A methionine on one of the target's helices lay at the centre of the binding site, offering a flexible, nonpolar side chain for a binder to enclose. The target was a bacterial Sel1 repeat family protein, possibly a single domain of it, and the binder was a 66-residue minibinder. All structures and binding effects described here were inferred by computation, and none was observed experimentally.

Target sequence: MSDIGMDLASGIAAFEAKEFAKALKLLSPLAEQGDPQSQYRMAIMYQNGLGLVKNELLAFKWMRAAADQGLALAQHGLGFMYLNGECAAKDPAQAARWFRLAAQQGLAGSQQTLGMMYEHGLGVGRDEAEARKWYQLARGGN

Starting binder sequence: MRRRGASDEEIVEEFVEELLNIDDEEEMFSLFREWVKGVSEETREKLLLRFLKELNIREILRNPSR

A model of the two together, with the target as the first chain:
């Protein structure tokens, strides 16, 4: 296994163990090198002040970078930044666009979220048939 | 409606208190659908936004490697 693969796995493990100083040390260089898994976790750490000083601008930078690379978890996370107005200006329509990208990749959480948005007309026009489609995909995508 | 004279924040807080006692996802959705009956559109949106936030937090904590 390559040194990059070992550093990534170790950094993710540290993140999951809530060892954020260790996670930062391992993941930050990989995020700078373009690794989307590292970028996503850097965004979570900056968003919540985990192992470093909270910084919403850097949280958005890293989440967007990972989302632009097609990482479904980051597209989902960016969707929530827009939905809640956290780290980005509140924009439910933009949130729906990012959730759709993640949902099209099969991320069940995004499919459920998008279904709820259609059911209730949040950020999109209310559409019960579209909501049912996304809910069914979330269940059937097992 | 549970508290027709209550503020939107009070309604959302009470909803979250009940929601945190539920582990089953289908029960969570059922609770949400009961709570949005008869509320204003503004209150419905606030409940929805908070419900989606709580679902997202649970997904992150349950599947951090995804």
């Amino acid at each position: 296994m390559s040194d990059i693969g070992m550093d990534l796995a170790s950094g993710i493990a540290a993140f999951e163990a809530k060892e954020f100083a260790k996670a930062l040390k391992l993941l930050s260089p990989l995020a700078e090198q373009g690794d989307p898994q590292s970028q996503y976790r850097m965004a979570i750490m900056y968003q919540n002040g985990l192992g470093l000083v909270k910084n919403e601008l850097l949280a958005f930078k890293w989440m967007r970078a990972a989302a632009d690379q097609g990482l479904a978890l980051a597209q989902h996370g960016l969707g929530f930044m827009y939905l809640n107005g956290e780290c980005a200006a509140k924009d439910p329509a933009q949130a729906a666009r990012w959730f759709r990208l993640a949902a099209q990749q099969g991320l069940a959480g995004s499919q459920q979220t998008l279904g709820m948005m259609y059911e209730h007309g949040l950020g999109v026009g209310r559409d019960e048939a579209e909501a049912r489609k996304w809910y069914q995909l979330a269940r059937g995508g097992n | 409606m549970r508290r027709r004279g209550a503020s939107d924040e009070e309604i959302v807080e009470e909803f979250v208190e009940e929601l945190l006692n539920i582990d089953d996802e289908e029960e969570m959705f059922s609770l949400f659908r009961e709570w949005v009956k008869g509320v204003s559109e503004e209150t419905r949106e606030k409940l929805l936004l908070r419900f989606l936030k709580e679902l997202n937090i649970r997904e992150i904590l349950r599947n951090p490697s995804r």

In the starting model, this methionine, M116, was surrounded by F29 and F32 from binder helix 2 and by L48, F51 and L52 from helix 3. Helix 3 also covered target F80, L83 and L122, while binder E25, R33 and N56 made polar contacts with target Q112, E119 and H76, respectively. All mutations were made in the binder, and each mutant was built on, and compared with, the best design so far.

N56Y was predicted to stabilize the complex. The asparagine had hydrogen-bonded to target H76 and rested against F80. The tyrosine gave up that bond but lay across H76, G77 and F80, while binder L52 gained contact with target L83, and binder K53 with F80. Broader coverage of this surface probably outweighed the lost bond. The mutation was carried forward.

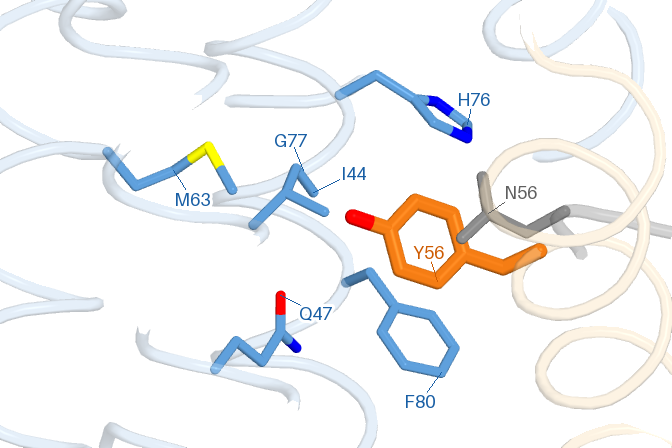
N56Y among target I44, Q47, M63, H76, G77 and F80, with the old side chain in gray, the new one in orange and target residues in blue. Only one of the repeated predictions is pictured each time, with dashes for its possible hydrogen bonds; the text goes by what most predictions agree on, which may be fewer bonds.

With E26D, predicted affinity was essentially unchanged. Neither acid made a lasting contact with the target from this position on helix 2, so shortening the side chain had little to disturb. Glutamate was retained.

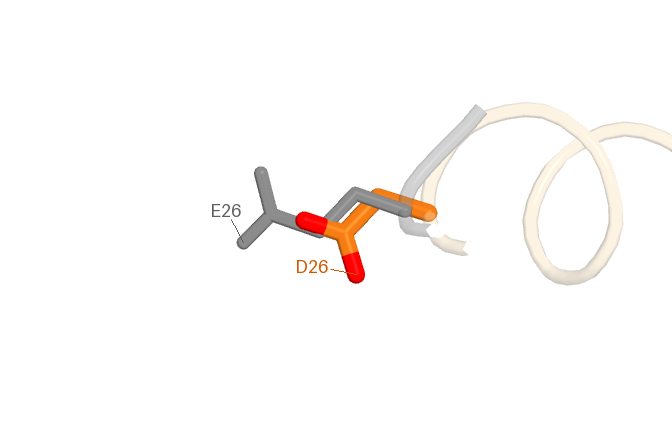
E26D, with no target residue near enough to be drawn.

R66Q left the modelled interaction about as strong as before. The terminal arginine had only grazed target L73, and the glutamine found no steady partner. Binder K53 lost its contact with target F80 at no evident cost. The mutation was not kept.

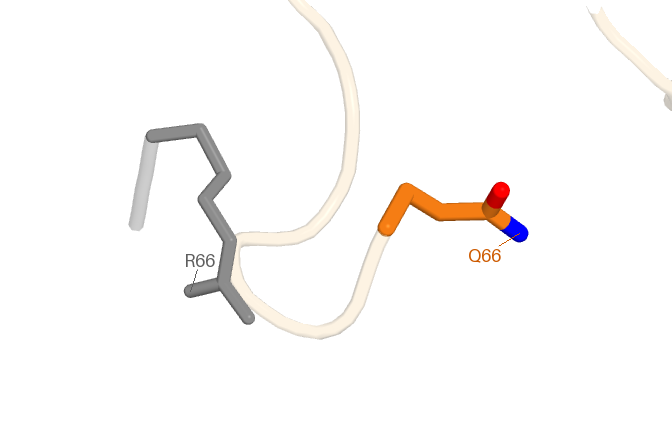
R66Q, with the old binder superposed on the new pose and no target residue within drawing distance.

The mutant L49K/F51W/K53Y/P64K had much lower predicted affinity and was discarded. It could not be placed reliably on the target, so its contacts were unknown. Previously, L49 had covered target L83 and L122, and F51 had adjoined target M116. A charge in the first patch or a bulkier ring in the second could have disrupted packing, but the mutations were not separated.

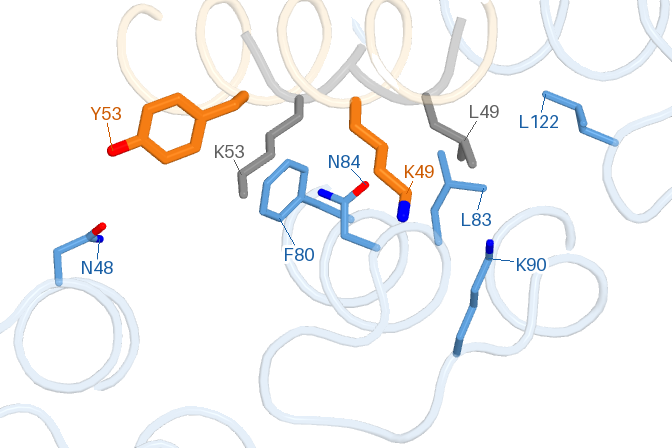
L49K and K53Y with target N48, F80, L83, N84, K90 and L122.

R44K made no appreciable difference to predicted affinity. The arginine had leaned on target H120 and hydrogen-bonded to it, close to the like-charged target R126. Lysine lost the H120 contacts and remained near R126, which suggested that those contacts added little. Arginine stayed in place.

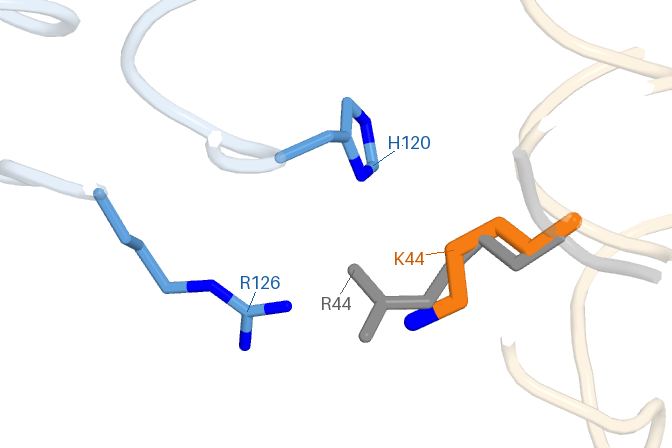
R44K beside target H120 and R126.

R33E/W35Y/L48M/K53Y was predicted to destabilize the complex greatly and was not adopted. M48 kept the leucine's contacts with target M116, H120 and L122. Y53 still touched target F80 and exchanged contact with target N84 for a hydrogen bond to target N48. Binder positions 33 and 35 had no steady partner before or after. These contacts did not explain so large a loss.

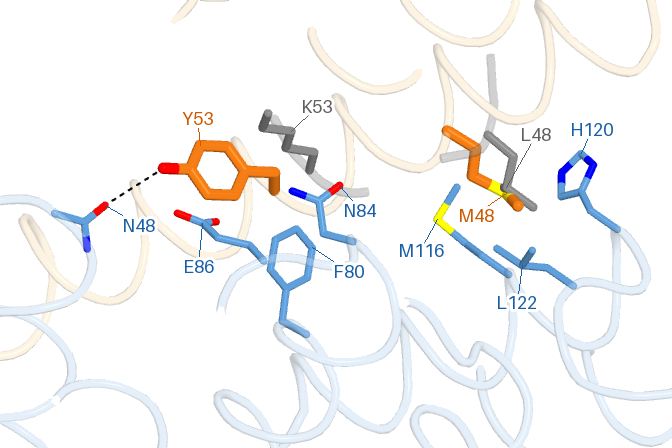
L48M and K53Y with target N48, F80, N84, E86, M116, H120 and L122.

With E45Y/L52N/E59N/P64N, the modelled interaction became much weaker. L52 had sat against target L83 and T113; the asparagine stayed by L83 and hydrogen-bonded to T113. The binder shifted, Y45 bonded to the backbone of target H120, and binder F32 and L48 lost contact with target H120 and L122, respectively. New hydrogen bonds apparently could not make up for disturbed nonpolar packing, although no single mutation could be blamed. The mutant was dropped.

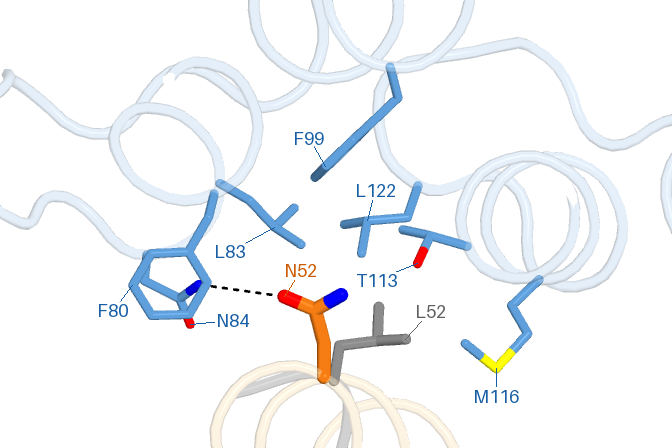
L52N among target F80, L83, N84, F99, T113, M116 and L122.

Predicted affinity was lower for F32L/L48I/F51L/K53R. Both phenylalanines had pressed against target M116, whereas L32 scarcely reached it and L51 made no steady contact. I48 preserved the leucine's contacts, and R53 formed a salt bridge with target E86. Thinner packing around the methionine was a plausible cause of the loss, and none of the mutations was kept.

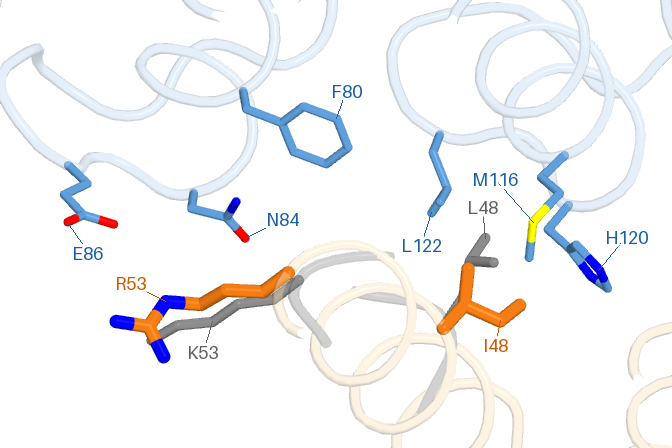
L48I and K53R with target F80, N84, E86, M116, H120 and L122.

L55R strengthened the modelled interaction. The leucine had made no persistent contact with the target, but the longer arginine reached target Q112 and donated a hydrogen bond. Recruiting an unused position to this polar edge of the site probably accounted for the gain, even though binder K53 drew back from target F80. The design carrying N56Y/L55R became the best design so far.

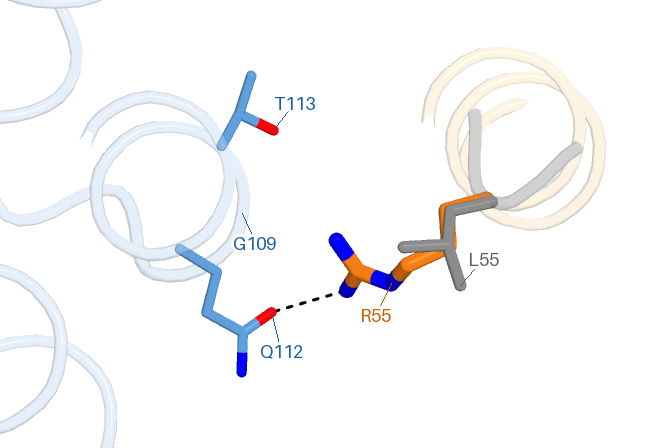
L55R near target G109, Q112 and T113.

For F29D/R44H/Y56V/I60M, predicted affinity was far lower, and no dependable binding arrangement emerged. F29 had covered target Q112 and M116, and Y56 had spanned target H76, G77 and F80. A carboxylate beside the methionine and a short valine at position 56 may have undermined both regions at once. The mutant was rejected.

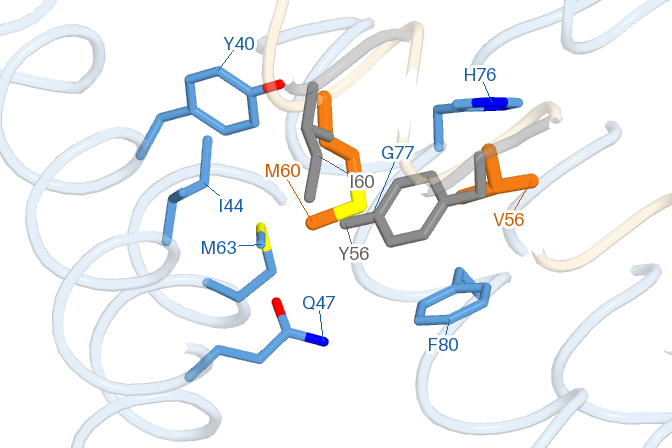
Y56V and I60M with target Y40, I44, Q47, M63, H76, G77 and F80.

F29L/L52Y/K53P/R66F was predicted to destabilize the complex severely and was set aside. Its placement on the target was too uncertain for contacts to be assigned. L52 had fitted among target F80, L83 and T113, where a tyrosine might have been too large. Proline, which lacks a backbone amide hydrogen, could also have distorted helix 3 at the adjacent position.

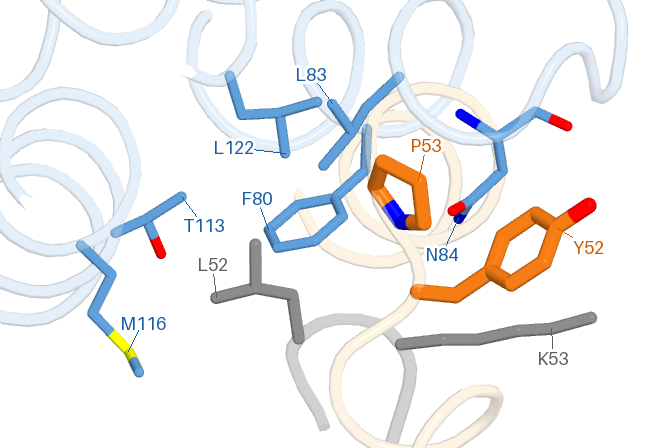
L52Y and K53P, superposed on the earlier design's pose, with target F80, L83, N84, T113, M116 and L122.

L49I was predicted neither to stabilize nor to destabilize the complex appreciably. Isoleucine met target L83 and L122 just as leucine had, so this patch appeared to accept either isomer. A salt bridge also formed between binder K53 and target E86, without evident benefit. The best design so far was unchanged.

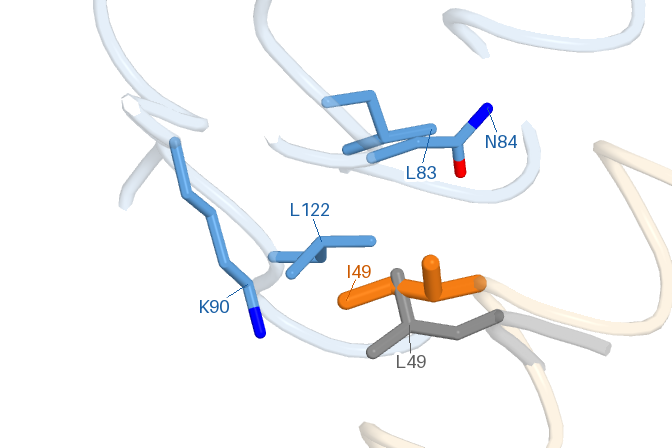
L49I beside target L83, N84, K90 and L122.

After E41K, the modelled interaction remained about the same. The charge reversal removed a salt bridge to target R126, and the lysine found no other partner. Ion pairs at the rim of an interface compete with water and often contribute little, which may have been the case here. Glutamate was kept.

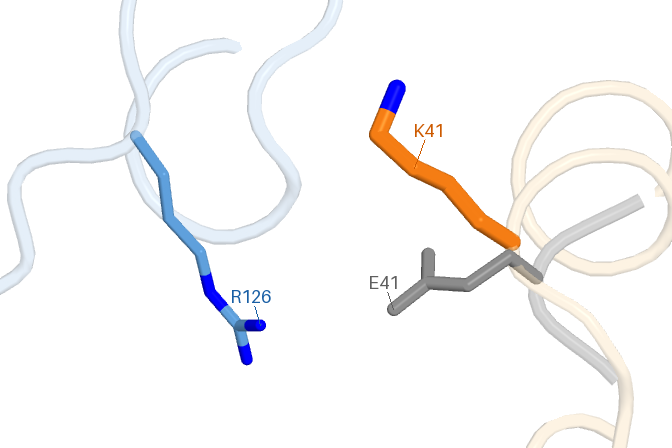
E41K and target R126.

E45L/Y56M/I60N/P64I weakened the modelled interaction and was not carried forward. M56 touched target F80 but no longer H76 or G77, and N60 lost the isoleucine's contact with target I44. Added packing, by L45 against target H120 and by I64 against target F15 and K18, did not compensate. The cost may have arisen at position 56, position 60 or both.

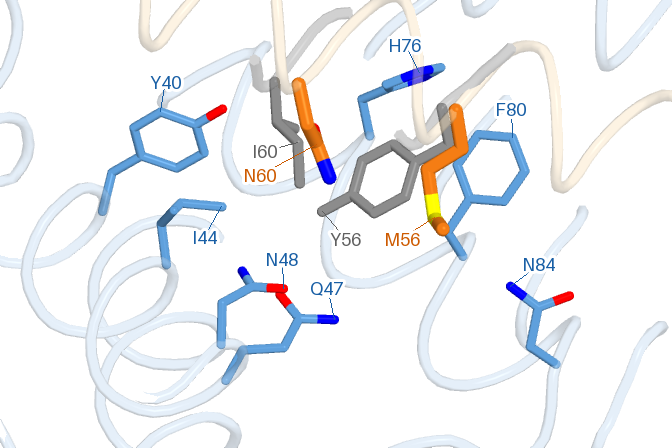
Y56M and I60N with target Y40, I44, Q47, N48, H76, F80 and N84.

L49I/L52Q/R55Q/E59K gave a much lower predicted affinity. Q52 hydrogen-bonded to target H76 and T113 but left L83, and the bonds from binder R55 to target Q112 and from binder E59 to H76 disappeared. The binder moved, taking Y56 away from target H76 and G77. Since L49I alone had been neutral, the other mutations were the likelier causes, with a polar amide at position 52 again a suspect. The mutant was discarded.

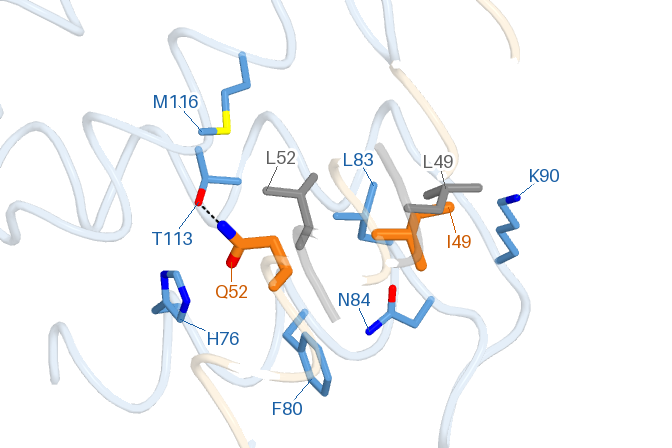
L52Q and L49I with target H76, F80, L83, N84, K90, T113 and M116.

M28Q/F29I/Y56R/R66Q gave a higher predicted affinity and became the best design so far. Q28 made no steady contact, I29 only brushed target Q112 and no longer reached M116, and Q66 skimmed target L73. R56 lay against target F80 without the tyrosine's contacts to H76 and G77. The contacts therefore did not account for the gain. The result did suggest that position 56 needed no aromatic ring in this background, perhaps because the long arginine could also cover F80.

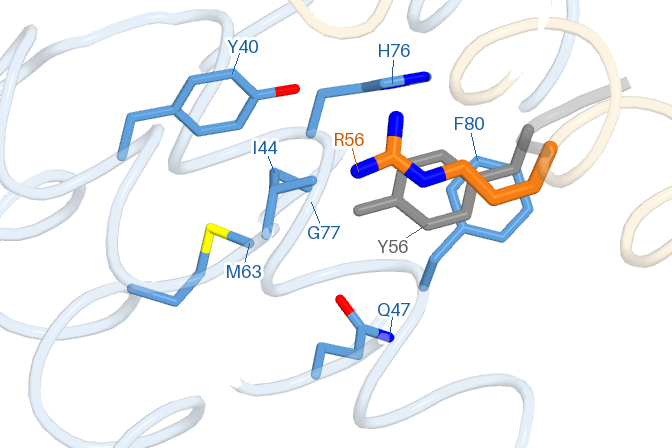
Y56R among target Y40, I44, Q47, M63, H76, G77 and F80.

With E25V/L49I/F51Y/I60M, the modelled interaction became stronger, and all four mutations were kept. V25 settled against target Q112, which the glutamate had hardly reached, while I49, Y51 and M60 retained their predecessors' partners. Binder E26 gained a salt bridge with target R139, and binder I29 came into contact with target M116. Hydrogen bonds from binder R55, E59 and the L61 backbone to target Q112, H76 and K18, respectively, were lost. Closer engagement of helix 2 may have outweighed these losses, but the gain could not be assigned to one mutation.

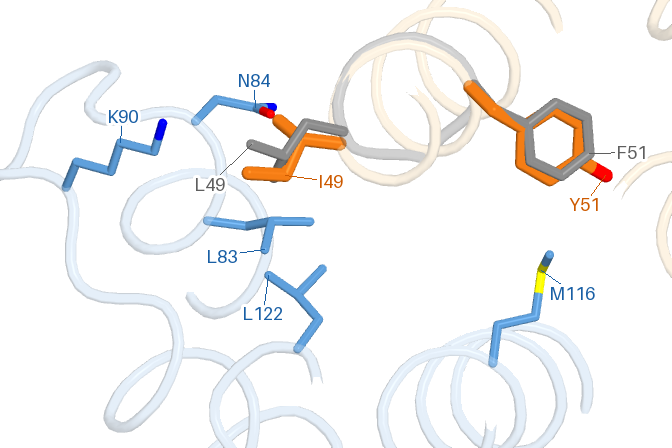
L49I and F51Y with target L83, N84, K90, M116 and L122.

E26D, made in this new background, had little effect on predicted affinity. Position 26 now faced target R139, and aspartate preserved both the packing and the salt bridge. The flexible arginine could presumably accommodate either length of acid. The mutation was not adopted.

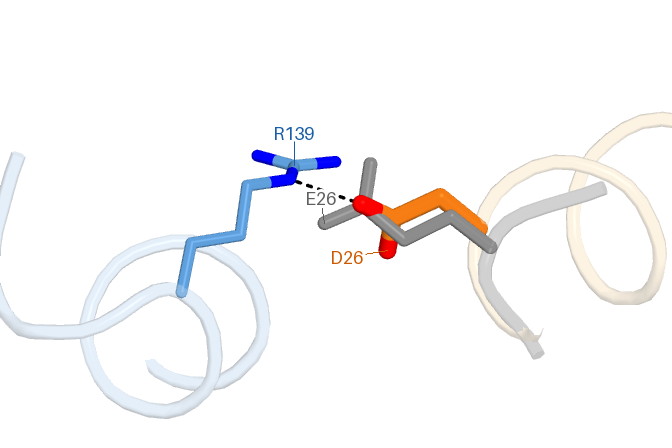
E26D beside target R139.

T43A was predicted to leave the stability of the complex about the same. Neither threonine nor alanine engaged the target from this position on helix 3, consistent with a side chain outside the interface. Threonine was retained.

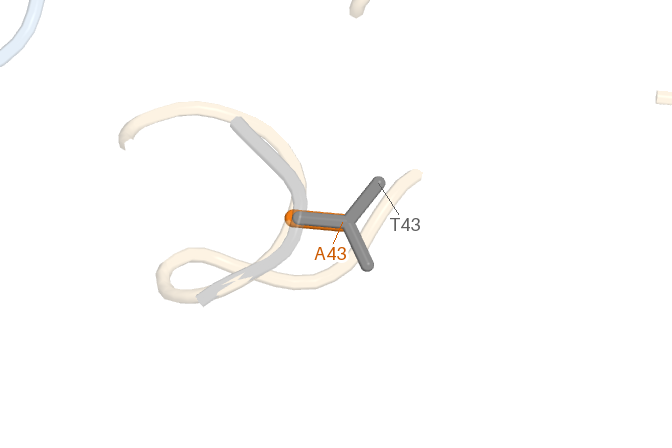
T43A, with no target residue close enough to appear.

The best design overall was thus the one produced by E25V/L49I/F51Y/I60M. Relative to the start it carried E25V/M28Q/F29I/L49I/F51Y/L55R/N56R/I60M/R66Q. Its predicted affinity was much higher than that of the starting design, and its interface was modelled with confidence.

Final binder sequence: MRRRGASDEEIVEEFVEELLNIDDVEEQISLFREWVKGVSEETREKLLIRYLKERRIREMLRNPSQ

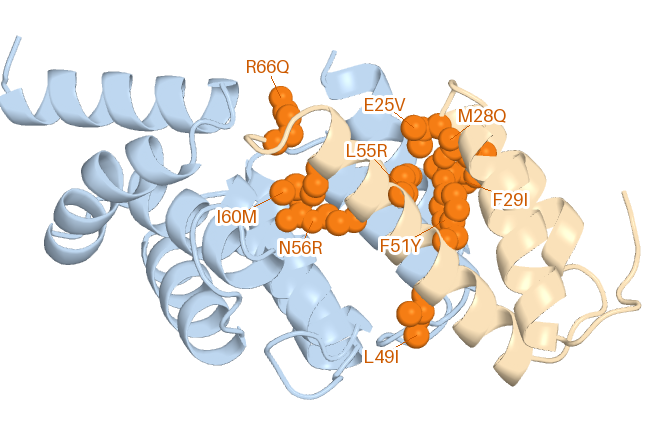
The whole final complex, with the target in pale blue, the binder in pale orange and side chains that differ from the start as orange spheres.

Taken together, the predictions favored a continuous nonpolar face over target M116, L122, L83 and F80. Binder I29, F32, L48 and Y51 enclosed the methionine, and every retained design had aromatic rings at positions 32 and 51. Position 49 accepted leucine or isoleucine against target L83 and L122. Leucine remained the preferred residue at position 52, among target F80, L83 and T113: every mutant that replaced it had far lower predicted affinity, although each carried other mutations too.

Around this core, the predictions favored a large side chain, tyrosine or arginine, at position 56 over target F80, and an arginine at position 55 within hydrogen-bonding reach of target Q112 or T113. The better designs also placed isoleucine or methionine at position 60 against target I44, and the final one had valine at position 25 against target Q112. Either acid served at position 26 opposite target R139, while the single mutations at positions 41, 43, 44 and 66 mattered little. The features to avoid, inferred only from combined mutations, were charged or polar side chains at positions 29, 49, 52 and 60, smaller replacements for the rings around target M116, and proline within helix 3. New hydrogen bonds or salt bridges did not rescue predicted affinity when the nonpolar core was disturbed.